# Substitutions in a minibinder against a DUF6891 domain-containing protein

The starting design is a helical, 94-residue minibinder that rests three helices and its C-terminal tail against a DUF6891 domain-containing protein from Mycobacteriales. All structures and binding effects described here are computed, not measured.

Target sequence: MGSRFTQQNSQVPERLRDGTLVRKLPDDMVRAASLLVYPGYFTAARVAEVLETAGATRAEARDAVRAARTNYQAHLDRSEGDGDWVRFDAACEAIATQGILVRHNFTCCRTCADAEIGDDRTDEWGYVFFTQQDAETLAYAEASVYLGYGSFGPSPSIDPAELASAHGDDARMSELYERTFDDLAAAITSALDAQGLRYDWDGDTGTRIQVVGMDWRRPLPDDRDAAEPGPTIEPRRRGFGFRL

Starting design: DWFEFMLRKLVKKLAENLEEDAERGEIPPKLAKFAIKVAERFLENNPPDGKSPKRLMDALKEELEKLGDKVSEEEKEYILEVFGESLQESQGER

Predicted structure:
């Protein structure tokens, strides 16, 4: 996994959402804090903890987080209307109504997310998420985020009789699997389209869908808000509710 | 049957990735073989469901811990990273 801090020898955008030029900031700690603060998911305390784990003193971490939050809040205060985070959340709500589990800022990395997202499942047939690492690119002036997705069970478009007839037939099961991922990707892209959000995707369900070109501007959480989401609600005893 | 199909895809991908990494010298061949056997035994002995990927990950962690000092912490972490990559590949993410 990459560092929680964006390494400065990579292609970092010249400015953050508030117009501040990232490469011209005098303190790498403030830039690192900004990448964690600007997506709007972490409390100040959580970001400071991340910076301390990376080697900052408590005072350095506190000061960097305060500066990042002040800069971002000033940007929000100067901005008119809602940011694209509102349309993104609306798209995700539409996806969720189709039996797809949605998680934002979920776990540190994709490895953990795919292994753990099933703990949050109740009756969903699919899931879509972005991780804390993925979220860092929401801090850019043109914000973006990669969406990971996967299946818990067959798409609703697959009749139980179709599934039963595929039992023991790997080729047929693979066809139903492919149809399920096609339905999942279509549900995601249709919801993004309905909200006017742009995305880059090559049409291959083996690759992630990247939402791009957003003016994110999600409000910062209060310092007393809950930390990042923990384990989701316990699955129902018969959470899959079917013979999958 | 859906969960069984999905779990078989995961175990197959994990085995392929570990064998490839062992051929490249990224991990000891004996460790790769051990991890593959844990996964194959898990598939044989556990009815699959939507939590099977997490339970397999936990089983790998437990079996690696039982090896004690025979496996470094870095090697344990590597195996779990390969597991995560294999899970992603079995789920249509890369």
């Amino acid at each position: 996994m990459g560092s929680r801090f964006t390494q400065q020898n990579s292609q970092v955008p010249e400015r953050l959402r508030d117009g501040t030029l990232v490469r011209k900031l005098p303190d790498d700690m403030v830039r690192a804090a900004s990448l964690l603060v600007y997506p709007g998911y972490f409390t100040a305390a959580r970001v400071a903890e991340v910076l301390e784990t990376a080697g900052a003193t408590r005072a350095e971490a506190r000061d960097a987080v305060r500066a990042a939050r002040t800069n971002y809040q000033a940007h929000l205060d100067r901005s008119e209307g809602d940011g694209d985070w509102v349309r993104f959340d609306a798209a995700c709500e539409a996806i969720a109504t189709q039996g797809i589990l949605v998680r934002h800022n979920f776990t540190c990395c994709r490895t953990c997310a795919d292994a753990e997202i099933g703990d949050d499942r109740t009756d969903e047939w699919g899931y879509v998420f972005f991780t804390q690492q993925d979220a860092e690119t929401l801090a850019y002036a043109e914000a973006s985020v990669y969406l990971g997705y996967g299946s818990f069970g067959p798409s609703p478009s697959i009749d139980p009789a179709e599934l039963a007839s595929a039992h023991g037939d790997d080729a047929r099961m693979s066809e139903l699997y492919e149809r399920t991922f096609d339905d999942l990707a279509a549900a995601i892209t249709s919801a993004l389209d309905a909200q006017g959000l742009r995305y880059d995707w090559d049409g291959d369900t083996g690759t992630r869908i990247q939402v791009v070109g957003m003016d994110w501007r999600r409000p910062l959480p209060d310092d007393r808000d809950a930390a990042e989401p923990g384990p989701t609600i316990e699955p129902r005893r018969r959470g899959f509710g079917f013979r999958l | 049957d859906w969960f069984e199909f999905m779990l078989r895809k995961l175990v197959k991908k994990l085995a392929e990735n570990l064998e490839e990494d062992a051929e490249r010298g990224e991990i000891p061949p004996k460790l790769a073989k051990f991890a593959i056997k844990v996964a194959e035994r898990f598939l044989e002995n556990n009815p699959p469901d939507g939590k099977s990927p997490k339970r397999l990950m936990d089983a790998l962690k437990e079996e690696l811990e039982k090896l004690g000092d025979k496996v470094s912490e870095e090697e344990k972490e590597y195996i779990l990273e390969v597991f995560g990559e294999s899970l992603q590949e079995s789920q249509g993410e890369r």

On binder helix 1, Trp2 nestles among target Gly153, Pro154, Leu163, Met173, Leu176, Tyr177 and Thr180 and hydrogen-bonds to Ser151. Helix 3 meets target Ala115 and Asp119, helix 4 lies against Arg110 and Asp114, and the tail reaches Asp204 and Gly206. Each step alters the binder and is compared with the parent, the best design so far. Residues numbered above 94 always belong to the target.

## 1. p.Met57Arg

Met57, on helix 3, rests against target Ala115. Scoring p.Met57Arg suggests poorer binding to the target. The arginine only grazes Ala115, and the binder shifts, gaining a Lys54 salt bridge to Asp119 but pulling its Asp1 away from His167. The lost contacts may outweigh the gain.

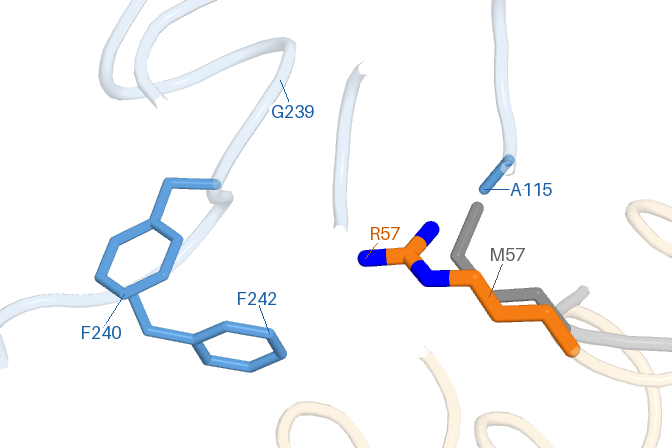
Binder p.Met57Arg, with the old side chain gray, the new one orange and target residues, including Ala115 and Phe240, blue. In every panel, a dashed line is a polar contact in that particular model; the text follows the consensus of the predictions, so the two can differ.

## 2. p.Phe3Thr/p.Met6Tyr/p.Arg94His

Binder Phe3 and Met6 lean on target Phe152 and Tyr177, respectively, while Arg94 forms a salt bridge with Asp204. The predicted binding outlook is strongly negative. The variant cannot be placed reliably, so the loss of arginine's charge pairing is only one possible cause.

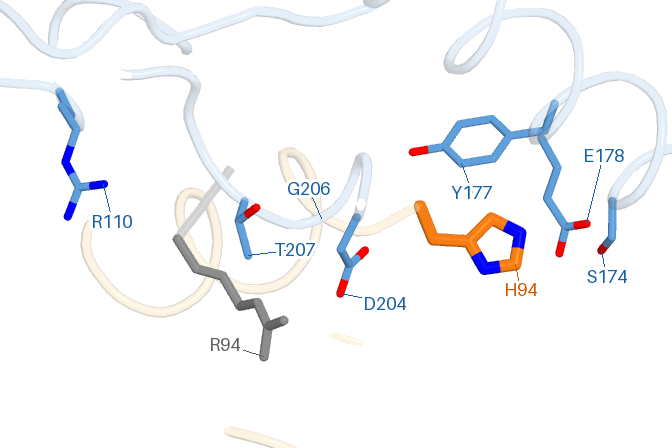
Binder p.Arg94His, laid onto the parent's pose, with target Arg110, Asp204 and Gly206.

## 3. p.Phe3Trp/p.Gly50Phe

Binder Phe3 contacts target Phe152, and the loop residue Gly50 skims Gly118. Here the pair sharply lowers predicted binding. No dependable binding mode emerges. Both substitutions add bulk and might crowd the interface, but their effects cannot be separated.

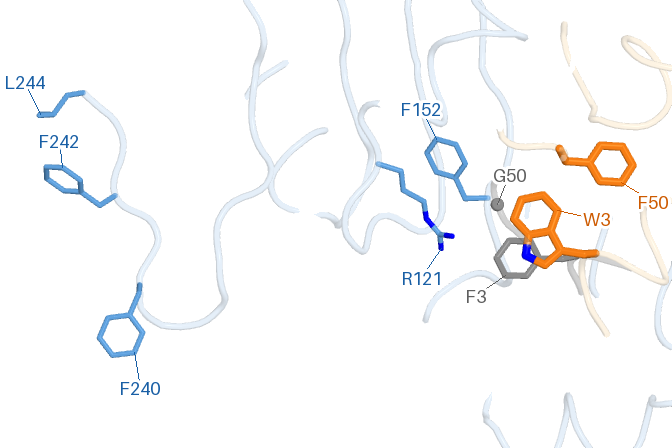
Binder p.Phe3Trp/p.Gly50Phe with target Arg121, Phe152 and Phe240.

## 4. p.Met6Phe

Met6, on helix 1, sits against target Tyr177. Relative to the parent, modelled binding persists about unchanged, and the substitution is not kept. Phenylalanine contacts the same tyrosine in a shifted pose, suggesting that either hydrophobic side chain can cover this ring.

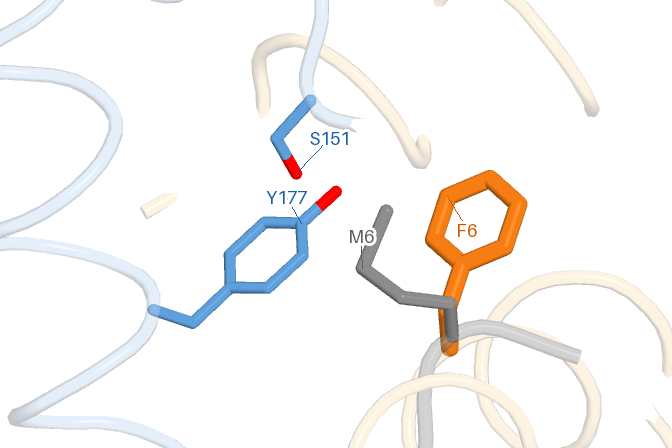
Binder p.Met6Phe with target Ser151 and Tyr177.

## 5. p.Phe5Leu/p.Gln88Ser/p.Glu93Tyr

Binder Phe5 covers target Met173, Ser174 and Tyr177, Gln88 meets Arg110, and Glu93 hydrogen-bonds to the Tyr149 backbone. Scoring the combination suggests poorer binding. Its placement is uncertain, although shorter side chains at positions 5 and 88 could cost packing.

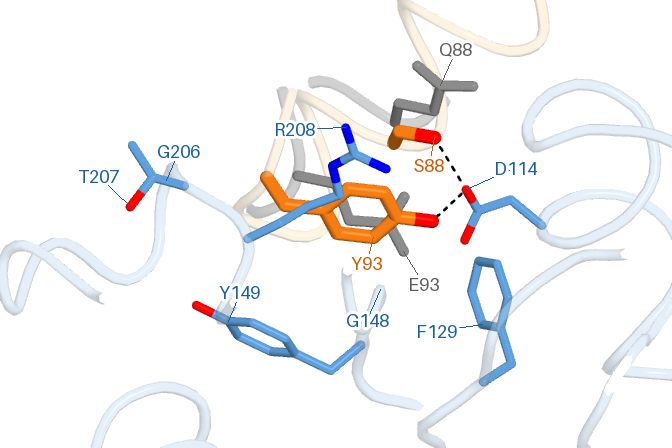
Binder p.Gln88Ser/p.Glu93Tyr with target Asp114, Phe129 and Tyr149.

## 6. p.Glu81Phe/p.Glu93Arg

Glu81, on helix 4, has no lasting target contact, while Glu93 in the tail lies against Phe129, Gly148 and Tyr149, near Asp114. The computed binding outlook is strongly negative. Without a trustworthy pose, the contacts cannot explain the drop.

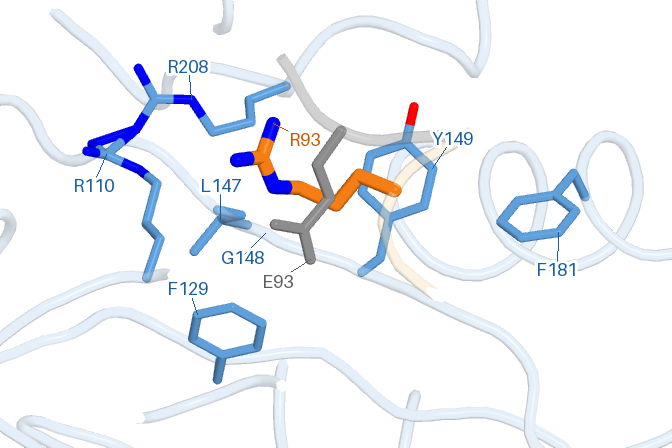
Binder p.Glu93Arg with target Arg110, Phe129, Tyr149 and Arg208.

## 7. p.Phe3Lys

The ring of binder Phe3 lies on target Phe152. Here lysine keeps predicted binding roughly steady, and the parent stays. Lys3 makes only glancing contact with Phe152, while the tail gains contacts with Tyr149, Gly206 and Thr207. The ring may be dispensable, or the tail may compensate.

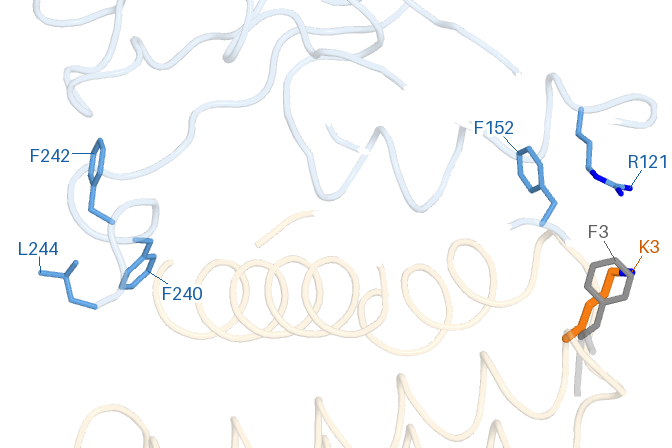
Binder p.Phe3Lys with target Arg121 and Phe152.

## 8. p.Glu93Gln

Binder Glu93 bonds to the target's Tyr149 backbone but holds its negative charge near that of Asp114. Relative to the parent, predicted binding improves, and the substitution is carried forward. Gln93 bonds instead to the Thr205 backbone. In the shifted pose, binder Lys54 pairs with Asp119 and Gln91 bonds to Tyr127, although Trp2 loses its bond to Ser151. A neutral amide plausibly relieves repulsion while preserving the capacity to hydrogen-bond.

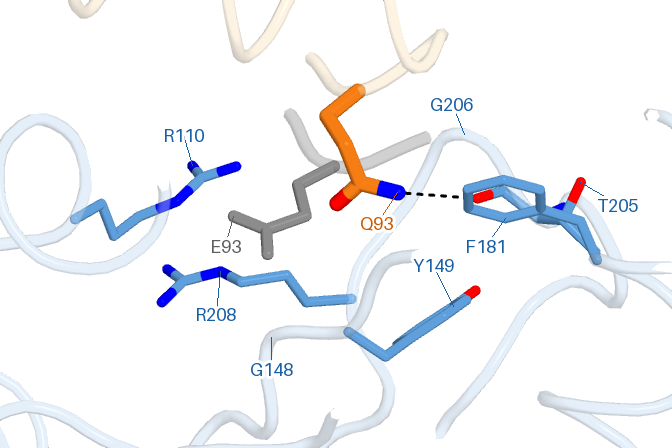
Binder p.Glu93Gln with target Tyr149, Thr205 and Gly206.

## 9. p.Phe3Met/p.Gln88Arg

Binder Phe3 now only brushes target Arg121, Phe152 and Gly153, and Gln88 rests on Arg110. Scoring the pair suggests better binding, so it becomes the parent. Met3 settles against Phe152, and Arg88 hydrogen-bonds to Thr111 despite the nearby positive charge of Arg110. Binder Trp2 regains its Ser151 bond, while Lys54 loses its salt bridge. Methionine's flexibility or arginine's reach may help, but neither is tested alone.

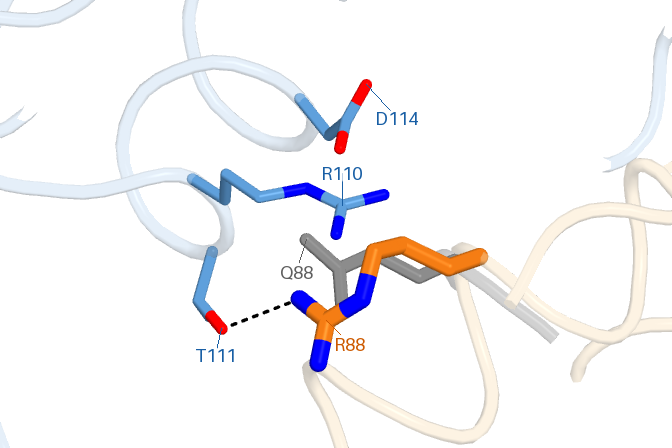
Binder p.Gln88Arg with target Arg110, Thr111 and Asp114.

## 10. p.Gly50Lys/p.Lys61Glu/p.Glu77Ala

Binder Gly50 grazes target Gly118, while Lys61 and Glu77 make no consistent target contact. The modelled binding outlook is strongly negative. No reliable pose is found, leaving the cause open. A long lysine may fit poorly at position 50, or the charge changes may disturb the binder's helices.

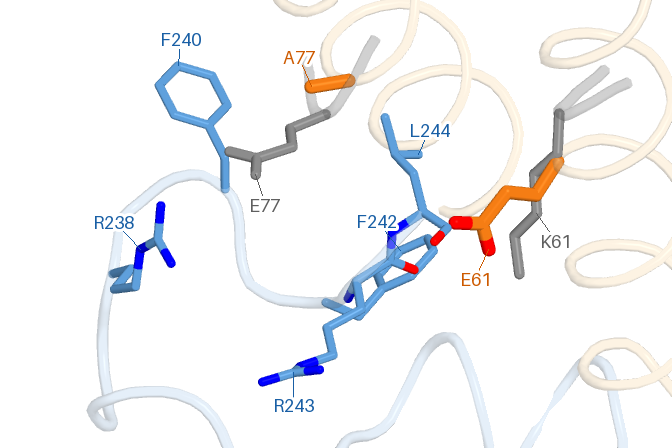
Binder p.Lys61Glu/p.Glu77Ala, laid onto the parent's pose, with target Arg238, Phe240 and Arg243.

## 11. p.Met3Leu/p.Glu20Val

On helix 1, Met3 contacts target Phe152, and Glu20 only just reaches target Arg4. Here the substitutions greatly lower predicted binding. Neither new residue holds a target contact, and the shifted binder loses the salt bridge from Arg94 to Asp204. Branched leucine may fit less well than methionine, though valine, a weaker helix former, could also contribute.

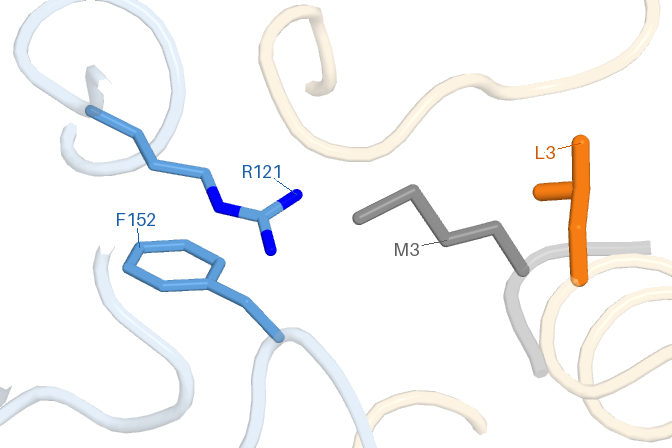
Binder p.Met3Leu with target Arg121 and Phe152.

## 12. p.Phe5Trp/p.Gly50Ser/p.Met57Arg

Binder Phe5 lies on target Asp170, Met173 and Ser174, Gly50 skims Gly118, and Met57 rests on Ala115. Relative to the parent, computed binding improves, and all three are carried forward.

Trp5 hydrogen-bonds to Asp170 and covers Met173, Ser174 and Tyr177. Ser50 bonds to the Gly118 backbone and tucks against Arg121 and Phe152. As the pose shifts, binder Arg57 and Lys54 form salt bridges with Glu116 and Asp119, respectively. Added packing and charge pairing probably help, but no single substitution can be credited. Since p.Met57Arg alone lowers predicted binding in step 1, it either depends on context or is offset by its partners.

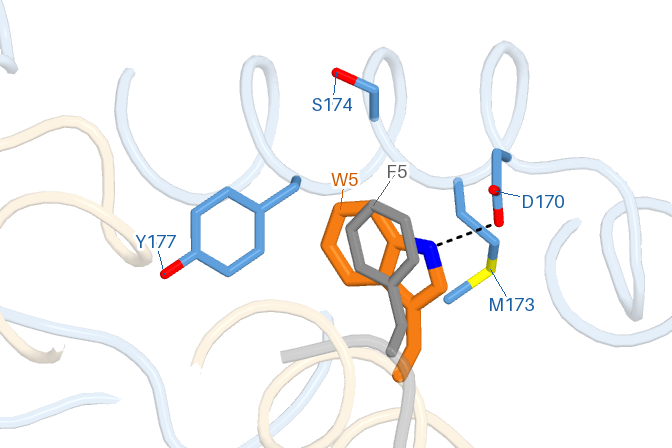
Binder p.Phe5Trp with target Asp170, Met173, Ser174 and Tyr177.

## 13. p.Trp2Phe/p.Trp5Ile/p.Ser50Lys

Binder Trp2 fills its largely hydrophobic pocket and bonds to target Ser151, while Trp5 and Ser50 bond to Asp170 and Gly118. Scoring this set suggests far poorer binding. These hydrogen bonds all disappear, Phe2 misses Leu176 and Thr180, Ile5 misses Ser174, and Lys50 finds no stable partner. The smaller replacements for tryptophan lack its surface area and ring NH, which probably contributes.

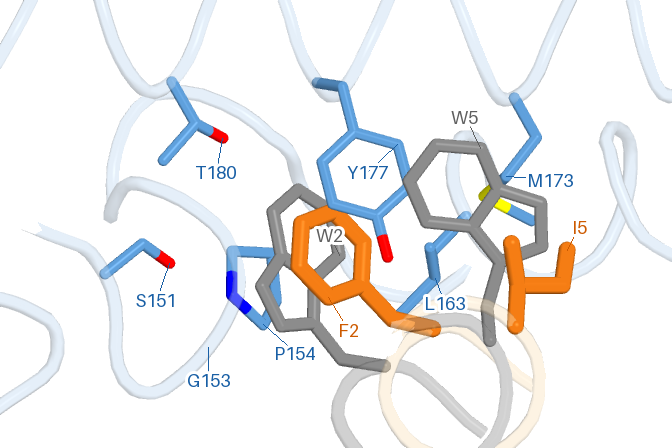
Binder p.Trp2Phe/p.Trp5Ile with target Ser151, Leu163, Met173 and Tyr177.

## 14. p.Trp2His/p.Lys51Leu

Binder Trp2 occupies the same pocket, and Lys51, on helix 3, lies against target Asp119. The predicted binding outlook is strongly negative. His2 no longer engages Ser151, Leu163, Met173, Leu176 or Thr180, Leu51 holds no contact, and binder Ser50 loses its partners. Histidine is probably too small and polar for the pocket, though removing a lysine beside an aspartate may also matter.

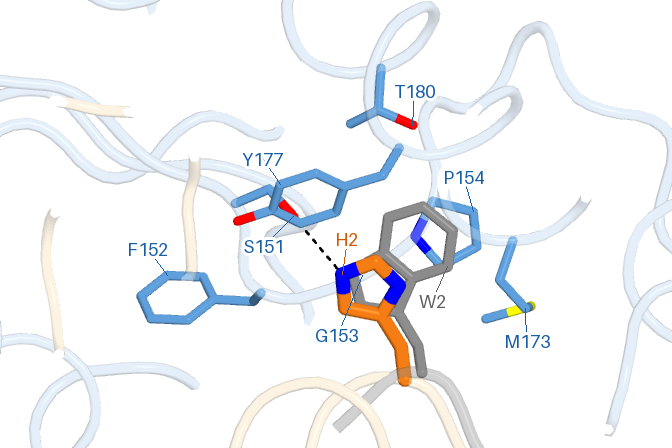
Binder p.Trp2His with target Phe152, Pro154, Met173 and Tyr177.

## 15. p.Trp5Asn/p.Gly84Tyr/p.Arg94Asn

Binder Trp5 bonds to target Asp170, Gly84 brushes Thr111, and Arg94 pairs with Asp204. Here the combination lowers modelled binding. Asn5 loses the Asp170 bond, and Asn94 keeps a backbone bond to Gly206 but forfeits the salt bridge. New packing of Tyr84 against Thr111 and Cys112 apparently fails to compensate.

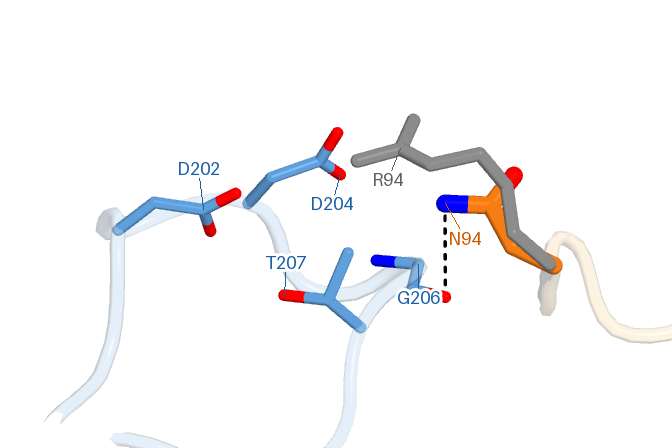
Binder p.Arg94Asn with target Asp202, Asp204 and Gly206.

## 16. p.Ser50Ala

Binder Ser50 bonds to the target's Gly118 backbone and contacts Arg121 and Phe152. Relative to the parent, predicted binding persists about unchanged, so serine stays. Alanine keeps the packing without the hydrogen bond, suggesting that a compact side chain matters more than the hydroxyl.

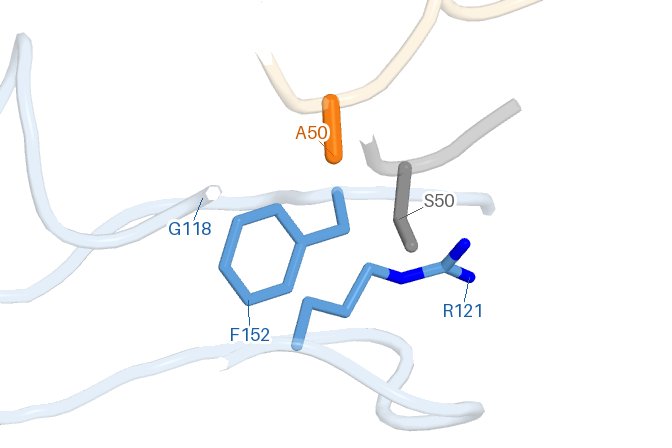
Binder p.Ser50Ala with target Gly118, Arg121 and Phe152.

## The resulting design and the target's preferences

The best design comes from step 12 and carries p.Phe3Met/p.Phe5Trp/p.Gly50Ser/p.Met57Arg/p.Gln88Arg/p.Glu93Gln. It is predicted to bind far better than the start, with a confidently modelled interface.

Final design: DWMEWMLRKLVKKLAENLEEDAERGEIPPKLAKFAIKVAERFLENNPPDSKSPKRLRDALKEELEKLGDKVSEEEKEYILEVFGESLRESQGQR

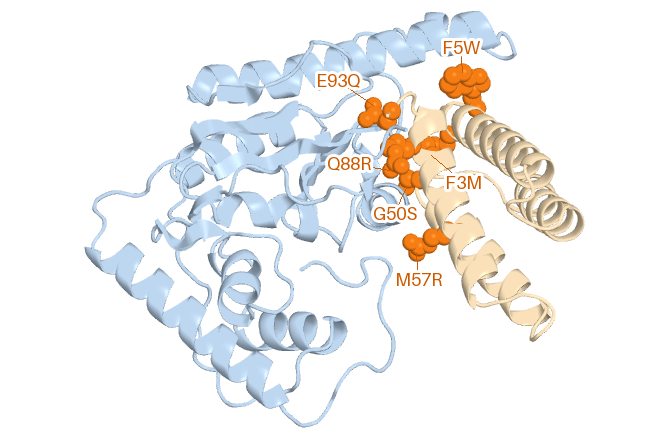
The final complex, with the target pale blue, the binder pale orange and side chains that differ from the start as orange spheres.

The predictions favor tryptophans at binder positions 2 and 5, which cover the surface around target Met173 and Tyr177 and hydrogen-bond to Ser151 and Asp170. Position 6 accepts methionine or phenylalanine. Position 3 carries methionine against Phe152, although lysine matches phenylalanine there in the starting design. Position 50 suits a small residue, serine or alanine.

Elsewhere, the favored design meets target acids with positive side chains: binder Lys51 and Lys54 at Asp119, Arg57 at Glu116, and Arg94 at Asp204. On helix 4, Leu87 and Arg88 supply packing, and Gln91 bonds to Tyr127. Neutral glutamine at position 93 is the only predicted gain traced to a single substitution.

The predictions argue against an acid at position 93 and against adding Arg57 alone to the starting design. More tentatively, because the evidence comes from combined substitutions, they disfavor shrinking either tryptophan, placing a bulky residue at position 50 and removing the charge of Arg94.